# Tuning a minibinder against an NTF2 family protein

The binder covers a mixed surface of strands, helices and loops on a nuclear transport factor 2 family protein from Actinomycetes, where aromatic and methionine side chains lie among polar ones. All structures and outcomes here are computed, and none has been checked by experiment.

Target sequence: MSQGPIEPGSAEPLSIRWIDRLEIRDVIERSMRYTDDQAGDLLAELFDDDGVLQLAGTVFSGRESIRKMFPAAPRPSWTEPGQLLRQPRAAHRASNPVIDIDGDTATAETDLLVLARDETGRPRITLIARYRDRLRRLHRHQWVITNRTGVSIARPGEEDTDAEWARALERMPEKTRAMFRTH

Starting binder, 69 residues: MKILPAVLLALLMIKEYGKVDFSKIDLSPKKLEKVIEKANKIYEKNKDDFGAAMEIVAKVIEEIAKEED

Here is the predicted structure of the unmutated complex.
């Protein structure tokens, strides 16, 4: 049943190369779901042991740091029968991943929108951002993220990759007061 | 005022994940400034557990929101 190892850089069938791309996309999509669910344990397992996650200038180095990005709280297991999915309050939507594979390493650049409901229950886009991922093959059929940097999509003329995050925070307090006044 | 990068991320996550019901509180500019000052101190002391620090900040937001101006 077992096949011999697939040599990096060999003339592999095109279908095998597309399997790698699908596996990388699956990691990216799982990372969005686990982030929505605040599932730090599951999110951390998508990273290399020494993997790094950087968001808005904050750096989480290693799986334990990434696991602790979210509070330790019980959540339904996806694998348990009869568990109802909790409706997450935030929705990360990944699209347009550009994946470049070089043997046992890869890069992915993925656009994302974050949606959340405002205080009236209406969905709003709260962030427009991009993930820049580096990945490596850990095992056959298993890719892990070695570095993820989340950046906001800057407005024209901005030089700081964190500028949109700072402006979003400054506007958030004003929007909070406005939420009580709904039109 | 200076806002630590960790605090910026924490505040965005608190809002995004609904850890505080902002429809039921009001943060004046002075209250927000106080939240940021306390959050900075919390994250300086809790560098190794971002999630736990975020829970503390969420409670601080609710406590400060109840203060009289």
């Amino acid at each position: 049943m077992s096949q011999g190892p697939i040599e990096p850089g060999s003339a592999e069938p095109l279908s095998i190369r597309w399997i790698d791309r699908l596996e990388i996309r699956d990691v990216i999509e799982r990372s969005m779901r686990y982030t929505d669910d605040q599932a730090g344990d599951l999110l951390a397992e998508l990273f290399d042991d020494d993997g790094v996650l950087q968001l808005a200038g904050t750096v989480f180095s290693g799986r334990e740091s990434i696991r602790k990005m979210f509070p330790a709280a019980p959540r339904p297991s996806w694998t348990e029968p009869g568990q109802l999915l909790r409706q997450p309050r935030a929705a990360h939507r990944a699209s347009n991943p550009v994946i470049d594979i070089d043997g046992d390493t890869a890069t992915a650049e993925t656009d994302l929108l974050v949606l959340a409901r405002d205080e009236t229950g209406r969905p709003r886009i709260t962030l427009i951002a991009r993930y820049r991922d580096r990945l490596r093959r850990l095992h056959r059929h298993q890719w892990v993220i070695t570095n993820r940097t989340g950046v906001s999509i800057a407005r024209p003329g901005e030089e700081d990759t964190d500028a949109e995050w700072a402006r979003a925070l400054e506007r958030m307090p004003e929007k909070t007061r406005a939420m009580f006044r709904t039109h | 005022m200076k806002i630590l990068p960790a605090v910026l991320l924490a505040l965005l996550m608190i809002k995004e994940y609904g850890k505080v019901d902002f429809s039921k509180i009001d943060l004046s500019p002075k209250k927000l400034e106080k939240v940021i000052e306390k959050a900075n101190k919390i994250y300086e002391k809790n560098k190794d557990d971002f999630g736990a620090a975020m829970e503390i900040v969420a409670k601080v937001i609710e406590e400060i929101a109840k203060e009289e101006d």

Each mutant is built on, and compared with, the incumbent, the best design so far.

## 1. Leu9Asn/Asp26Val

Binder Leu9, in helix 1, rests against target Leu55, Thr58 and Phe60, while loop residue Asp26 has no lasting contact. Predicted binding is far weaker, and no reliable pose emerges. A polar amide probably suits this greasy patch poorly, though Val26 may share the blame.

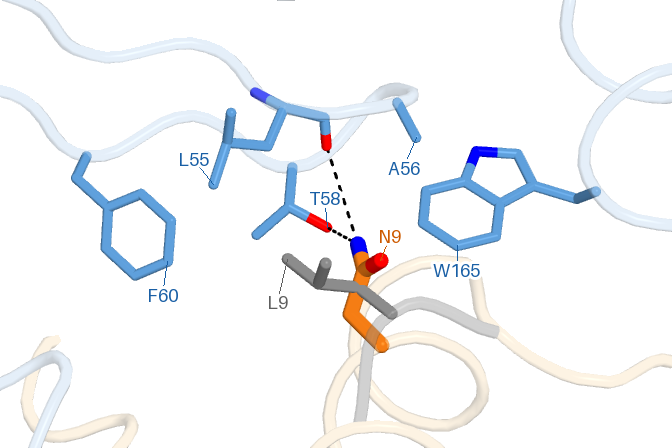
Leu9Asn near target Leu55, Thr58 and Phe60, with the old side chain gray, the new one orange and target residues blue. The close-ups each come from a single predicted structure, whose polar contacts are dashed; a bond that most other predictions lack is treated as absent in the text.

## 2. Asp49Glu/Phe50Met

The binder's loop residue Asp49 touches target Lys68, and Phe50, in helix 3, meets target Phe60 and Met69. The calculation strongly disfavors the pair and cannot place the binder with confidence. Glutamate keeps the charge, so the lost aromatic ring is the likelier cause.

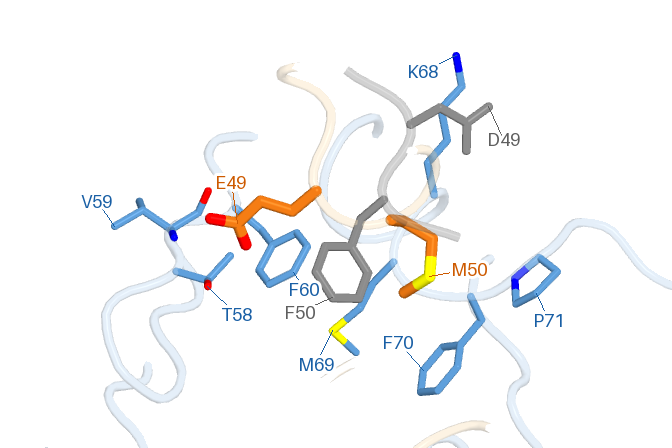
Asp49Glu/Phe50Met, overlaid on the earlier pose, near target Phe60, Lys68 and Met69.

## 3. Lys15Ile

Lys15, in binder helix 1, lies against target Met172 and Met179. The change is predicted to boost binding, and this mutant becomes the incumbent. The pose shifts, and Ile15 contacts Met172 and Phe180. These nonpolar neighbors plausibly prefer a branched hydrocarbon to a charged amine.

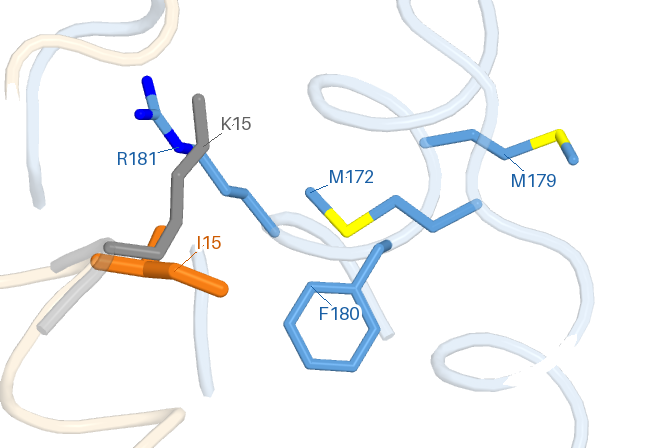
Lys15Ile with target Met172, Met179 and Phe180.

## 4. Asp49Trp/Gly51Trp

Binder Asp49 touches target Lys68, and Gly51, in helix 3, forms a backbone-to-backbone hydrogen bond with that same lysine. Predicted binding is much weaker, with no dependable pose. Two bulky rings probably cannot fit where the chains approach so closely.

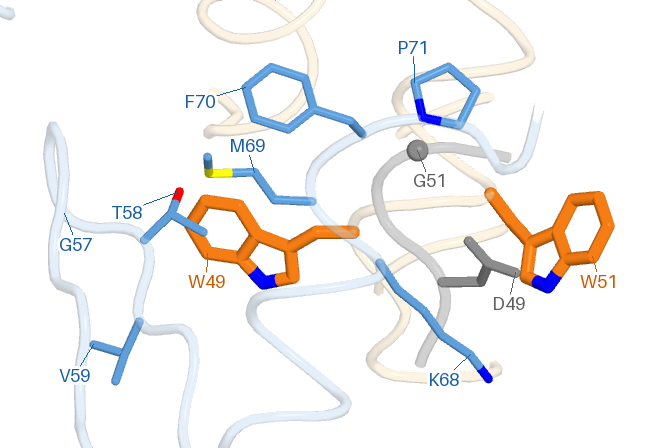
Asp49Trp/Gly51Trp, overlaid on the earlier pose, near target Lys68, Met69 and Pro71.

## 5. Tyr17Asn

Tyr17, in binder helix 1, hydrogen-bonds to the backbone of target Thr35 and touches Asp36, Gln38, Phe70 and Ala90. The calculation disfavors the change. Asn17 keeps only Gln38, and in the shifted pose binder Glu16 loses its hydrogen bond to target Thr126, although binder Asp26 gains a salt bridge with target Lys175. Asparagine seems too short to replace either the ring or its hydroxyl.

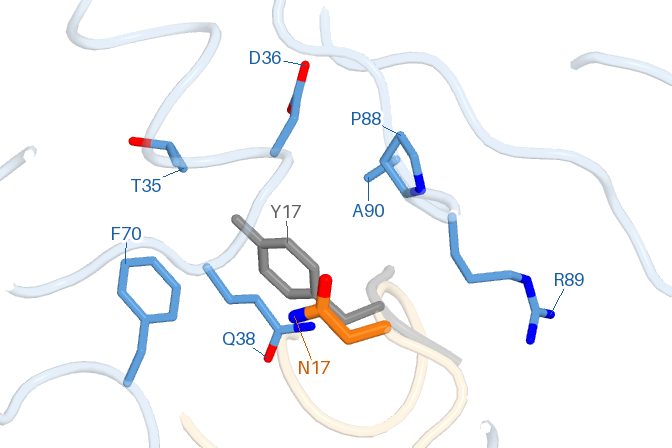
Tyr17Asn with target Thr35, Asp36, Gln38 and Phe70.

## 6. Pro5Met/Asp21Ile

Pro5, early in binder helix 1, sits against target Gly57, while loop residue Asp21 has no regular partner. The pair is predicted to diminish binding sharply, leaving the pose uncertain. Compact, rigid proline may suit both the start of a helix and this close approach, but neither change is tested alone.

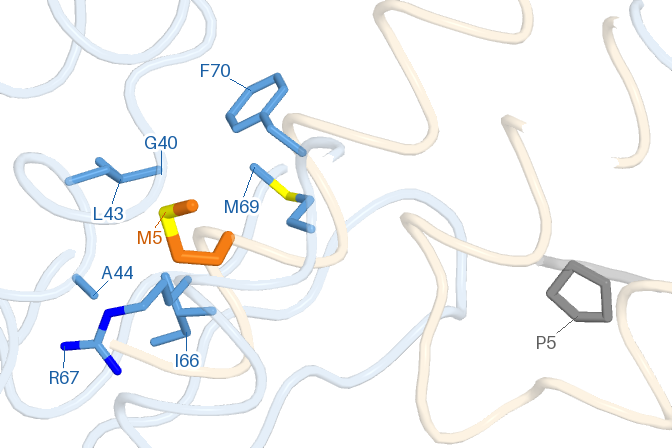
Pro5Met, overlaid on the earlier pose, near target Ile66, Met69 and Phe70.

## 7. Gly51Val

Binder Gly51 makes the backbone hydrogen bond with target Lys68. With valine there, predicted binding is far weaker and no convincing pose remains. This single change suggests that even a modest branched side chain keeps the backbones apart, which would also account for mutant 4.

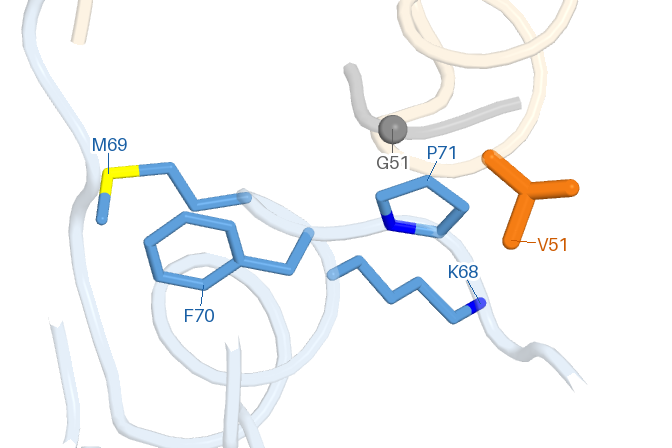
Gly51Val, overlaid on the earlier pose, near target Lys68, Met69 and Pro71.

## 8. Phe50Ile/Ala52Ile

In binder helix 3, Phe50 contacts target Phe60 and Met69, whereas Ala52 has no consistent contact. This mutant is heavily disfavored by the calculation, which finds no trustworthy pose. Isoleucine is hydrophobic but lacks a flat face, and two beta-branched residues may also strain the helix.

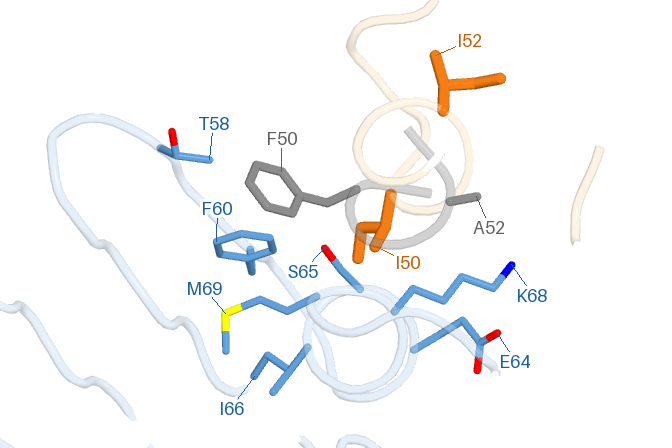
Phe50Ile/Ala52Ile, overlaid on the earlier pose, near target Phe60, Lys68 and Met69.

## 9. Phe22Leu/Phe50Gln

Binder Phe22 is a loop residue without a stable target contact, and Phe50 nestles against target Phe60 and Met69. The changes are predicted to diminish binding greatly, and the binder's placement is unresolved. Glutamine brings a polar group to a nonpolar patch, a plausible cause, though Leu22 could contribute.

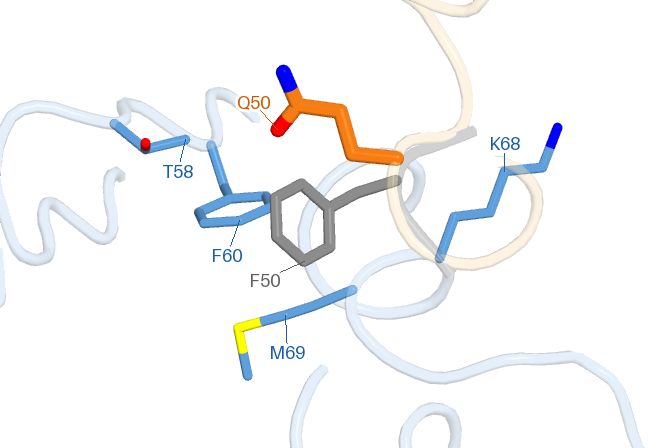
Phe50Gln, overlaid on the earlier pose, near target Thr58, Phe60 and Met69.

## 10. Met1Lys/Gly18His

Binder Met1 has no persistent contact, and loop residue Gly18 only grazes target Gln87 and Pro88. Predicted binding is weaker. Lys1 remains unengaged, while His18 meets Pro88 and hydrogen-bonds to the backbone of target Arg117. Binder Glu16 loses its packing against target Thr126. The contacts do not clearly explain the decline, though the loop may need glycine's flexibility.

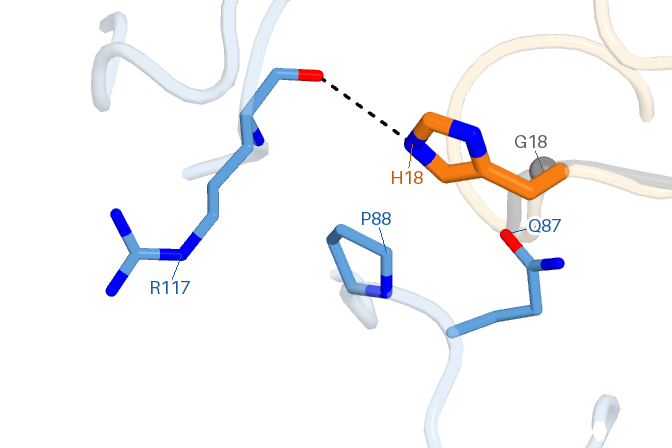
Gly18His with target Gln87, Pro88 and Arg117.

## 11. Lys19Asp

The binder's loop residue Lys19 hydrogen-bonds to target Gln38. Aspartate is disfavored by the calculation. Asp19 finds no lasting partner, the pose moves, and binder Glu16 again loses its packing against target Thr126. The short side chain probably cannot reach Gln38.

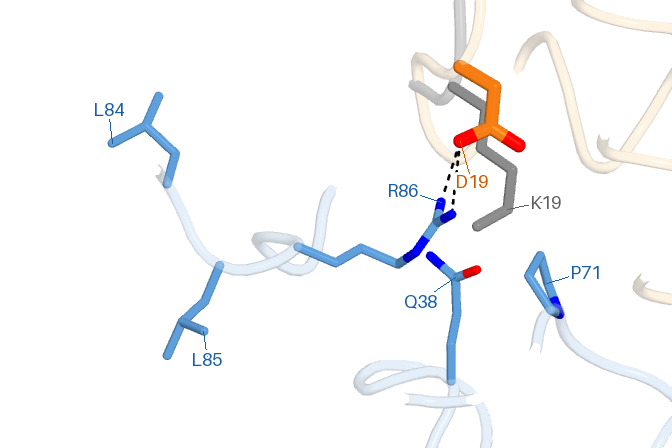
Lys19Asp with target Gln38, Pro71 and Arg86.

## 12. Leu11Phe/Leu12Lys

In binder helix 1, Leu11 makes no regular contact and Leu12 leans on target Trp165. Together the changes are predicted to diminish binding. The binder shifts, Phe11 reaches target Phe180, and Lys12 merely brushes target Leu127. Packing between binder Glu16 and target Thr126 also goes. Losing leucine's hydrophobic contact may cost more than the new ring returns.

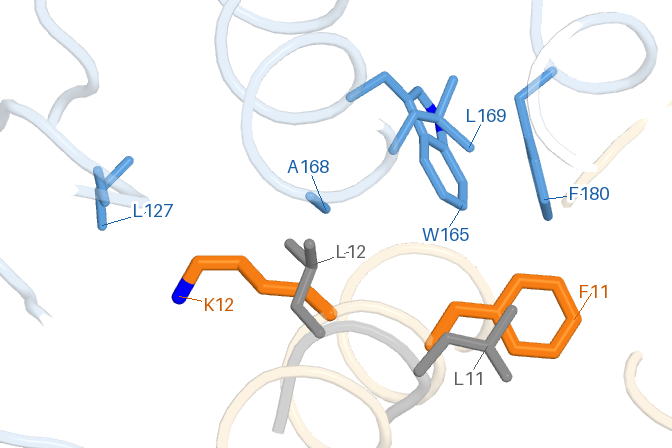
Leu11Phe/Leu12Lys with target Leu127, Trp165 and Phe180.

## 13. Leu8Lys/Lys19Tyr

Leu8, in binder helix 1, scarcely reaches target Trp165, and Lys19 hydrogen-bonds to target Gln38. Predicted binding is stronger, so this mutant becomes the incumbent, with Ile15 retained. In a shifted pose, Lys8 lies along Trp165 and forms a salt bridge with target Asp162. Tyr19 keeps the hydrogen bond and adds packing against Gln38 and target Pro71.

Both side chains offer a nonpolar body with a polar tip, so either could be responsible. Binder Glu16 loses its packing against target Thr126 here too, which makes that loss a poor explanation for earlier declines.

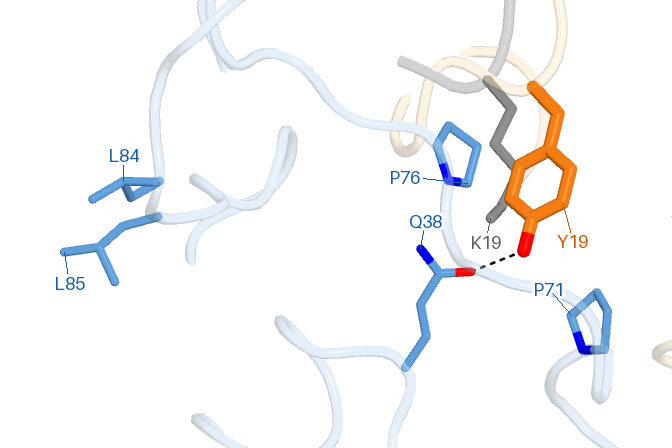
Leu8Lys/Lys19Tyr's change at position 19, with target Gln38, Pro71 and Pro76.

## 14. Ile64Val

Ile64, in binder helix 3, has no sustained target contact. Predicted binding is essentially unchanged, and the incumbent stays. Val64 is equally uninvolved, as expected for a conservative change away from the interface. Elsewhere, binder Tyr19 gains hydrogen bonding to target Arg75, while binder Ile36 loses touch with target His183.

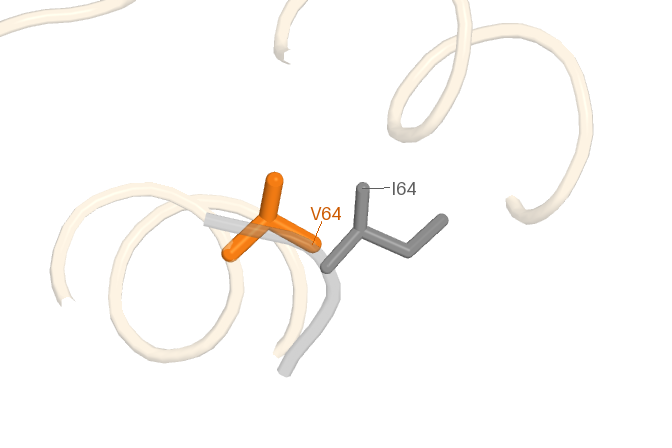
Ile64Val, with no target residue near enough to draw.

## 15. Tyr19Asn/Leu27Phe

Binder Tyr19 engages target Gln38 and Pro71, and loop residue Leu27 touches target Met179. The calculation disfavors this mutant. Asn19 holds no contact, Phe27 only skims target Lys175 and Thr176, and the salt bridge from binder Lys8 disappears, though binder Phe22 gains target Met172. Like aspartate, asparagine looks too short for position 19, but Phe27 may also matter.

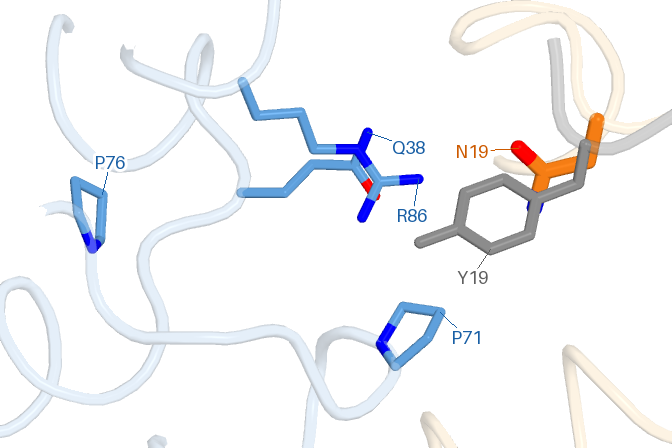
Tyr19Asn with target Gln38, Pro71 and Pro76.

## 16. Leu32Ile/Phe50Leu

Leu32, in binder helix 2, contacts target Phe180 and His183, and Phe50 now spans target Thr58, Phe60 and Met69. Predicted binding is far weaker. Ile32 trades His183 for Met179, and Leu50 loses Thr58. Binder Pro5 and Leu27 also lose contacts, while Met13 and Ile15 gain some. Leucine may underfill the ring's space, although these small differences hardly explain so large a drop.

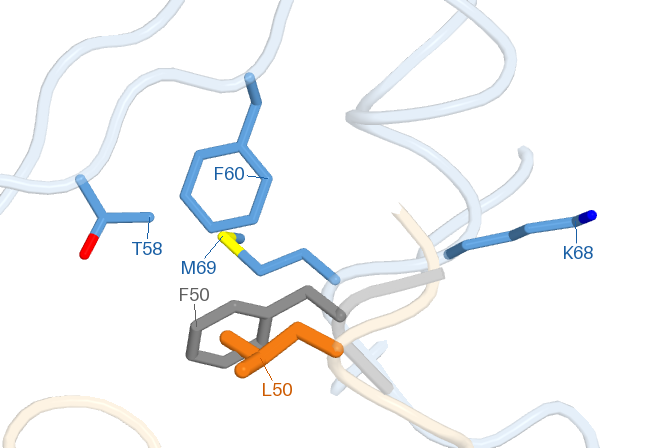
Phe50Leu with target Thr58, Phe60 and Met69.

## What this target wants

The best design is mutant 13, carrying Leu8Lys/Lys15Ile/Lys19Tyr. Its predicted binding is far stronger than the starting binder's, with a confidently modelled interface.

Final sequence: MKILPAVKLALLMIIEYGYVDFSKIDLSPKKLEKVIEKANKIYEKNKDDFGAAMEIVAKVIEEIAKEED

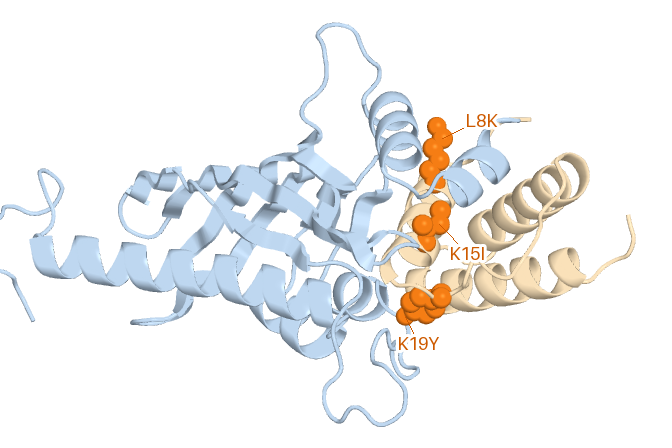
The final complex, with the target pale blue, the binder pale orange and side chains that differ from the start as orange spheres.

The clearest evidence comes from single changes. The predictions favor hydrophobic isoleucine at binder position 15 against target Met172 and Phe180, tyrosine at 17 reaching target Thr35, and glycine at 51 beside target Lys68. Position 19 appears to need a long hydrogen-bonding side chain for target Gln38.

Paired changes, less decisively, favor lysine at binder position 8 beside target Asp162 and Trp165, leucines at 9 and 12, and proline at 5. They also point to phenylalanine at 50 against target Phe60 and Met69: every replacement fares much worse in the calculation, though always alongside another change.

The predictions argue against bulk at 51, short polar residues at 17 and 19, and polar substitutions at 9, 12 and 50.